Designing a minibinder against an Orange domain-containing protein

A phenylalanine sits on a strand in the middle of this site, with a lysine and a loop tyrosine toward one side and a pair of arginines toward the other. The target is an Orange domain-containing protein from Ligilactobacillus hayakitensis, and the binder is a 64-residue miniprotein.

Target sequence: MEGIRLNDEKYDKMVKRILENLQPYFKLQKINTIYSIQVVDNPYQKKYNFFFVIAKKKQRTRSIPIGILHDYRMEALEELCHQLKQKVDFTLRFENFEAQTWDDGRKIYDI

Starting binder: MPELTDEELEESAAALFLAELGVEPKVTLDPERRTVTVESAKVRIRVWPIPDDNAPLDVEYEEI

Every structure and every shift in binding described here is computed, and none has been checked by experiment. Each trial makes substitutions in the binder and is compared with the best design so far.

1. Problem: What does E11R/A55R, in the first helix and a loop, do to the starting design? Solution: Predicted binding is greatly reduced, and the pair is dropped. Binder Glu11 originally forms a salt bridge with target Lys47, and Ala55 rests against target Tyr25. The variant cannot be placed reliably. Repulsion between Arg11 and the lysine is plausible, but Arg55 may share the blame.

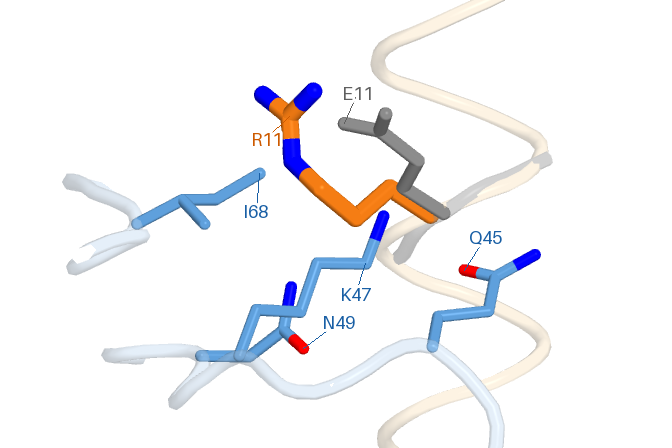
E11R, laid onto the earlier design's pose near target Lys47, Asn49 and Ile68, with the old side chain gray, the new one orange and target residues blue. The close-ups each come from a single predicted structure, whose polar contacts are dashed; the text counts only contacts that most of the models share.

2. Problem: How does E32A/P56V fare? Solution: Predicted binding is improved, and both substitutions are kept. Loop position 32 stays off the target. On the fourth strand, Val56 retains proline's contacts with target Tyr25 and Ile64 and adds Arg62. Valine suits strands and is the likelier contributor, though it is not tested alone.

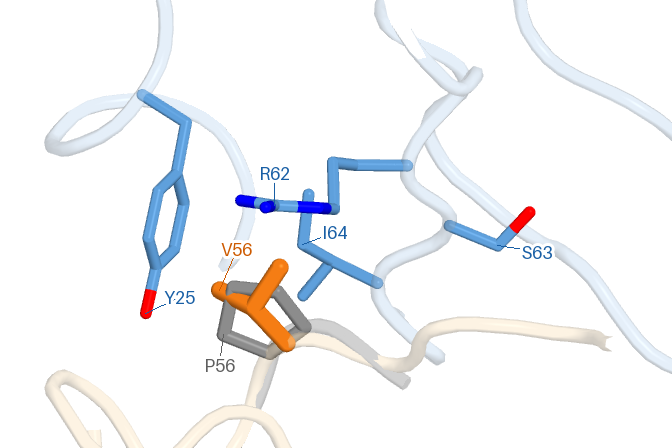
P56V beside target Tyr25, Arg62 and Ile64.

3. Problem: What follows from the polar substitutions L18Q/I50T? Solution: They reduce predicted binding and are discarded. Helix residue Leu18 lies against target Asn42 and Tyr44, contacts that glutamine gives up, while Thr50 still meets target Arg62 as isoleucine does. The loss of nonpolar contact at 18 is the probable cost.

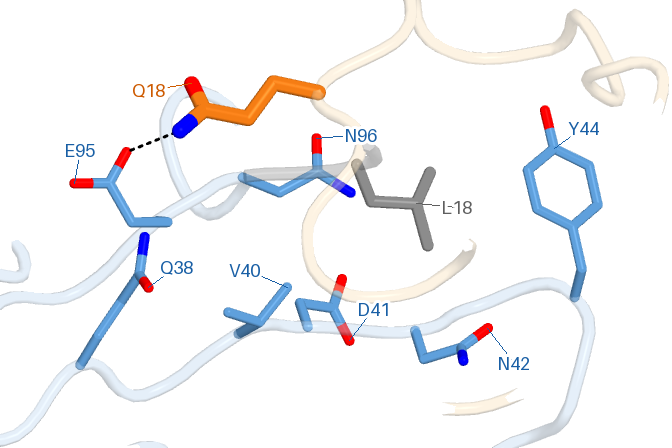
L18Q near target Val40, Asn42 and Tyr44.

4. Problem: What about E11F/S12A, at neighbouring helix positions? Solution: Predicted binding is sharply reduced, so neither stays. Phenylalanine cannot replace Glu11's salt bridge to target Lys47, and alanine removes the hydroxyl from Ser12, which touches target Phe51. With no dependable model of the complex, the missing charge is only a suspect.

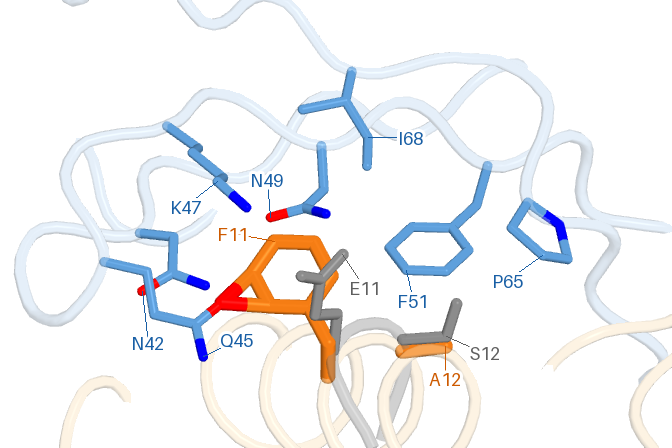
E11F/S12A near target Lys47, Asn49 and Phe51.

5. Problem: Where does L16W/L18M/V56T take the design? Solution: To greatly reduced predicted binding, and the set is rejected. Beforehand, Leu16 contacts target Phe51 and Ser63, Leu18 meets Asn42 and Tyr44, and Val56 meets Tyr25, Arg62 and Ile64. Added bulk, flexibility or polarity could each disturb these patches, and the variant's placement is too uncertain to say which.

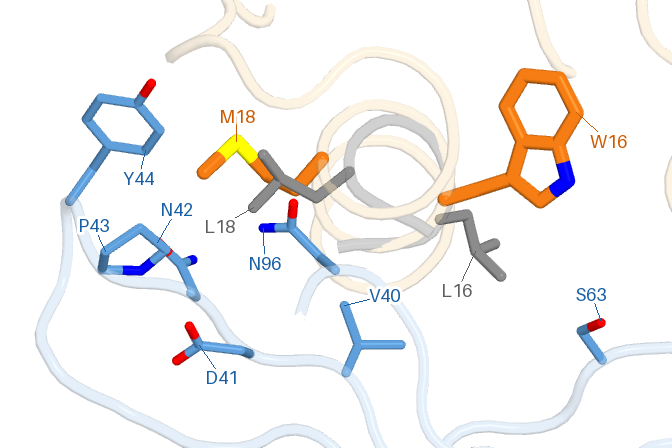
L16W/L18M near target Val40, Asn42, Tyr44 and Ser63.

6. Problem: What is the effect of L16A/A55D? Solution: A large reduction in predicted binding rules the pair out. No trustworthy binding mode emerges. Alanine probably leaves a gap where Leu16 covers target Phe51, while aspartate puts a charge where Ala55 grazes target Tyr25 and Ile64.

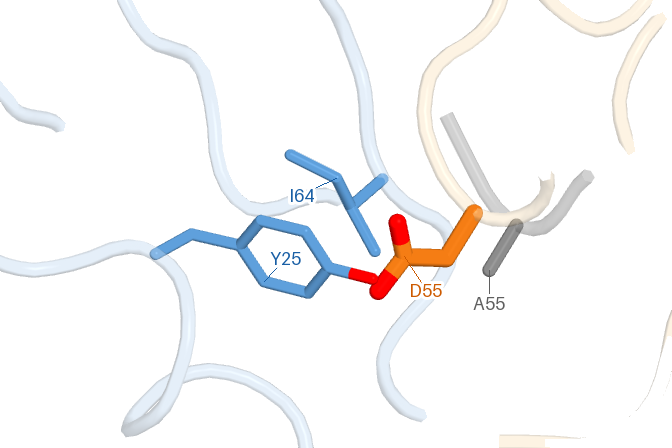
A55D, laid onto the earlier design's pose near target Tyr25 and Ile64.

7. Problem: How does the binder respond to E24L/L57Y? Solution: Predicted binding is much reduced, and both are abandoned. Loop residue Glu24 lies against target Tyr44 and shares a backbone hydrogen bond with it. Leu57 pairs backbone to backbone with target Ser63 and touches Pro65. Tyrosine may be too large there, but the variant has no reliable structure to confirm this.

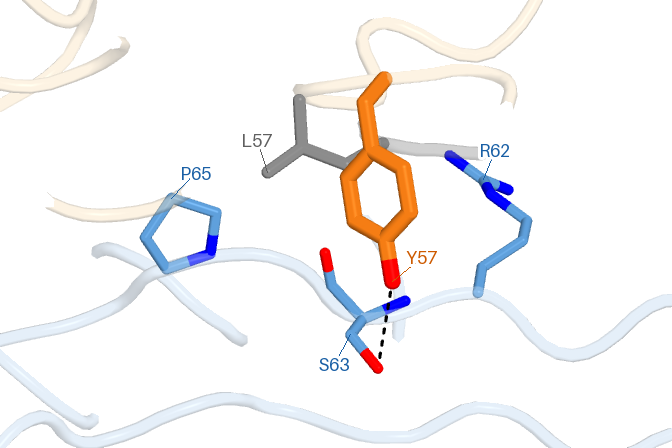
L57Y near target Arg62, Ser63 and Pro65.

8. Problem: What happens with E11H/E24D? Solution: Predicted binding is greatly reduced, and the best design so far stands. Mostly neutral histidine is a poor partner for target Lys47, and aspartate shortens the side chain beside target Tyr44. Either could matter, since the complex is not modelled with confidence.

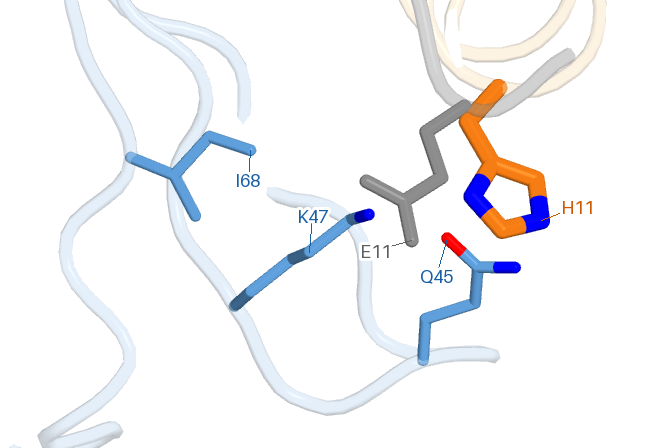
E11H near target Gln45, Lys47 and Ile68.

9. Problem: What comes of L18I/E60V? Solution: The pair improves predicted binding and is carried forward. Ile18 keeps leucine's contacts with target Asn42 and Tyr44 and also reaches Val40 and Asn96, suggesting that its branched shape fits better. On the fourth strand, Val60 brushes target Arg60, with which the glutamate has no lasting contact, so it may help too.

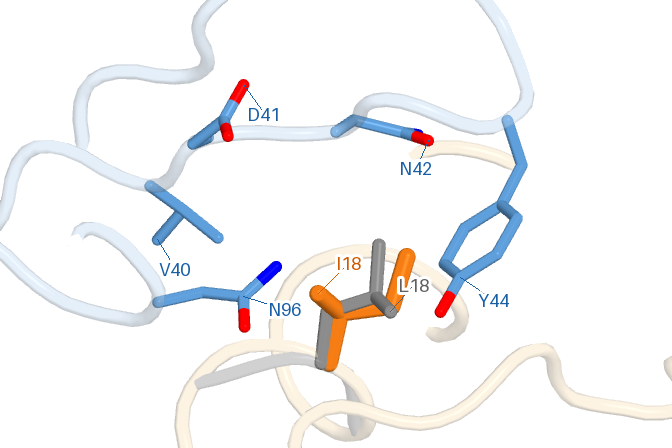
L18I among target Val40, Asn42, Tyr44 and Asn96.

10. Problem: How does E11W/L57A compare? Solution: Predicted binding is heavily reduced, and neither is retained. Trp11 touches target Asn49, Phe51, Pro65 and Ile68, but forfeits the salt bridge to Lys47 and a hydrogen bond to Asn49. Ala57 loses target Ser63 and Pro65, and binder Asp53 loses its hydrogen bond to target Tyr25. New nonpolar contact apparently cannot repay these losses.

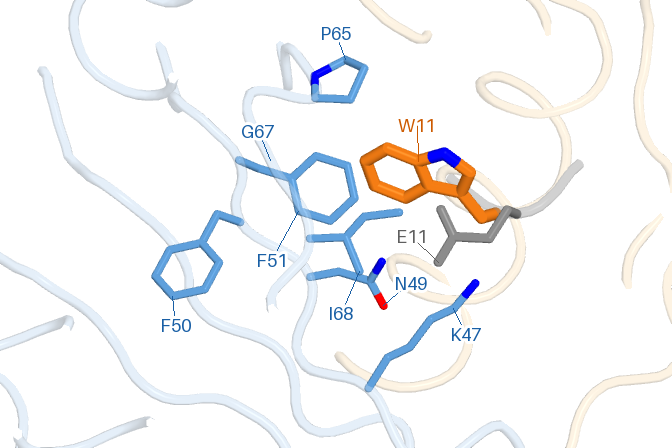
E11W among target Lys47, Asn49, Phe51, Pro65 and Ile68.

11. Problem: What does L57M/D58P do on the fourth strand? Solution: It reduces predicted binding and is set aside. Met57 keeps the backbone bond to target Ser63 but loses Pro65. Pro58 gives up Asp58's salt bridges to target Arg60 and Arg62. Proline may also distort the strand, since Val56 slips off target Ile64.

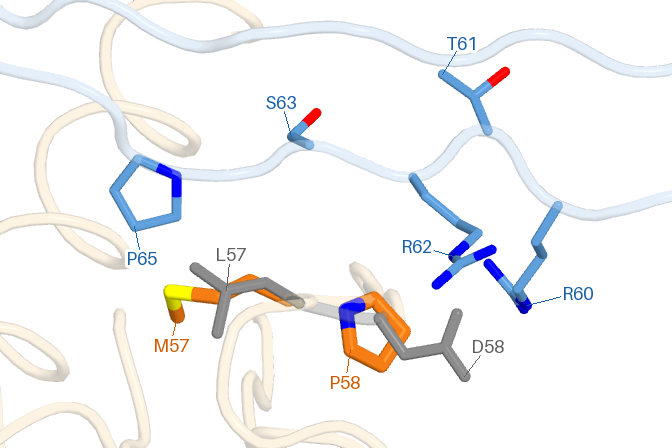
L57M/D58P near target Arg60, Arg62, Ser63 and Pro65.

12. Problem: What is the result of A14R/D58E? Solution: Predicted binding is improved, and this becomes the best design so far. Glu58 preserves the salt bridges to target Arg60 and Arg62, and its longer chain now lies along Arg60, as does binder Val60. Helix residue Arg14 just reaches target Gln45. The extra reach at 58 may help, but the two effects are not separated.

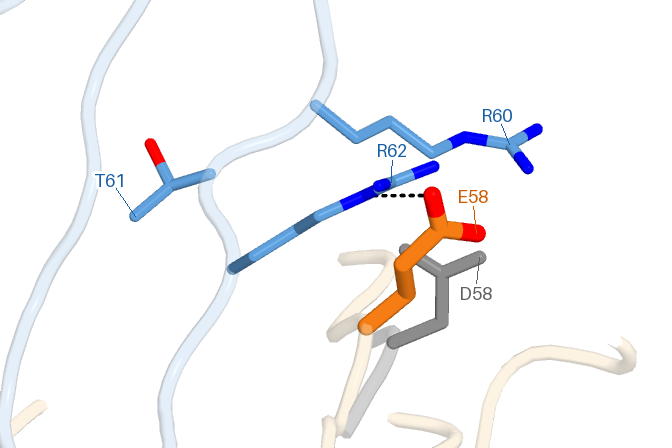
D58E beside target Arg60 and Arg62.

13. Problem: What do the loop substitutions P31R/N54G bring? Solution: Improved predicted binding, so both are adopted. Neither position holds a contact with the target before or after, and the contacts therefore do not explain the gain.

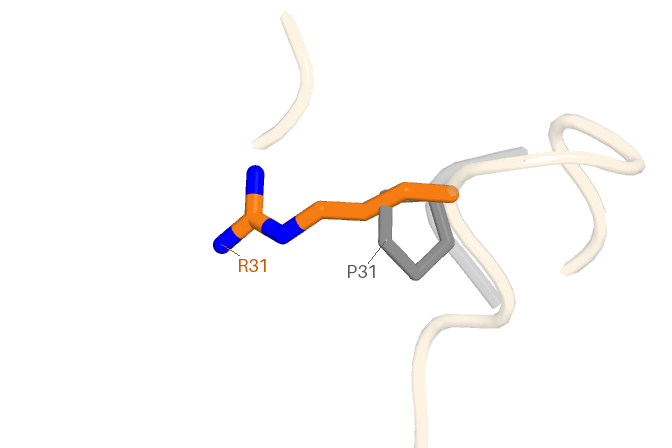
P31R, with no target residue close enough to be drawn.

14. Problem: What does M1R/A55L do? Solution: Predicted binding is essentially unchanged, and the pair is not taken up. Arg1 lets go of target Asn21, Tyr25 and Ile64, while Leu55, like alanine, only skims the surface around Tyr25. Met1's contacts seem dispensable, unless something else offsets their loss.

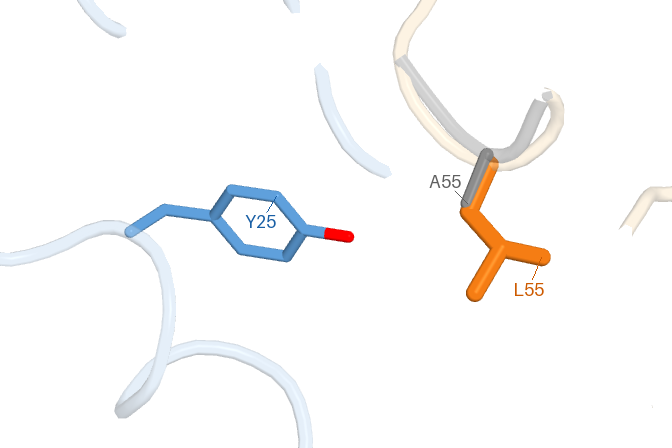
A55L near target Tyr25.

15. Problem: How does L21R/V38A/Y61F, spread over the helix and two strands, perform? Solution: Predicted binding is improved, and all three stay. None of these positions engages the target, and binder Ser12 even loses contact with target Pro65. An effect on the binder's own fold is possible, but the contacts offer no explanation.

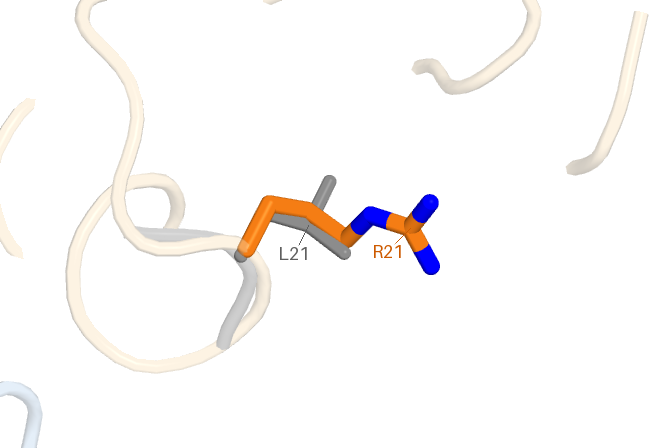
L21R, with no target residue near enough to be shown.

16. Problem: What follows from A15M/D53E? Solution: Predicted binding is greatly reduced, and the pair is rejected. Met15 adds target Val40 and Asn42 to alanine's contacts with Asn49 and Phe51, but binder Ile18 loses those same two residues, which suggests crowding. In the loop, Glu53 trades aspartate's hydrogen bond to target Tyr25 for a salt bridge with Arg62, and that exchange may also cost.

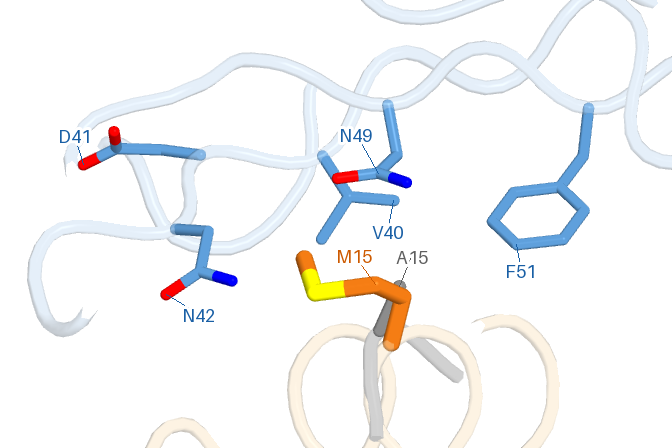
A15M among target Val40, Asn42, Asn49 and Phe51.

17. Problem: How does A19Y/E58Y fare? Solution: It leaves predicted binding about unchanged and is not kept. Where Ala19 touches target Val40 and Glu95, tyrosine also covers Gln38, Val39, Arg93 and Phe94 and makes a backbone hydrogen bond with Asn96. Tyr58 lies against target Arg60 and Arg62 but forms no salt bridges. Gains and losses may cancel.

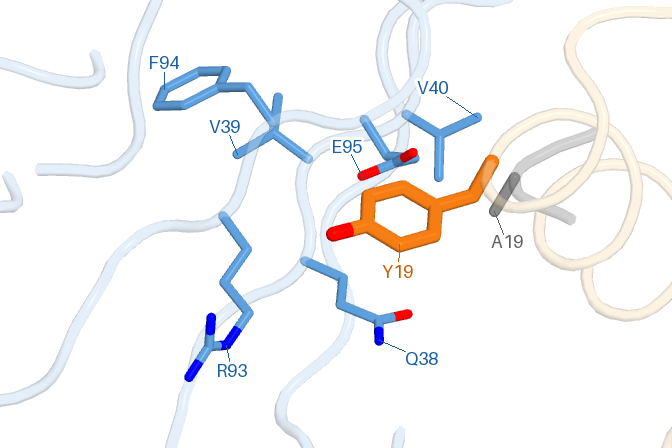
A19Y near target Gln38, Val40, Arg93, Phe94 and Glu95.

The best design overall comes from trial 15 and carries A14R/L18I/L21R/P31R/E32A/V38A/N54G/P56V/D58E/E60V/Y61F. Its predicted binding is greatly improved over the start, and its interface is modelled with confidence.

Final binder: MPELTDEELEESARALFIAERGVEPKVTLDRARRTVTAESAKVRIRVWPIPDDGAVLEVVFEEI

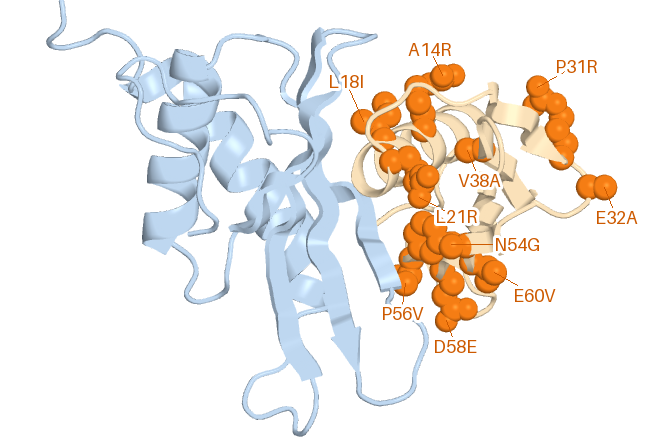
The final complex, with the target pale blue, the binder pale orange and side chains that differ from the start as orange spheres.

What does this target want? Because substitutions always come in groups, each preference is an inference. Along the binder's helix, the predictions favor glutamate at 11 for target Lys47 and Asn49, small residues at 12 and 15 with leucine at 16 over target Phe51, and isoleucine at 18 between target Val40 and Tyr44. In the loops, they favor keeping Glu24 beside target Tyr44 and Asp53 bonded to target Tyr25. On the fourth strand, they favor valine at 56, leucine at 57 with its backbone paired to target Ser63, and glutamate at 58 for target Arg60 and Arg62.

The predictions argue against losing the acid at 11, adding bulk at 15, resizing Leu16 or Leu57, and placing a polar residue at 18, a charge at 55 or proline at 58. A wider footprint alone is not enough when it costs the salt bridges and hydrogen bonds already in place.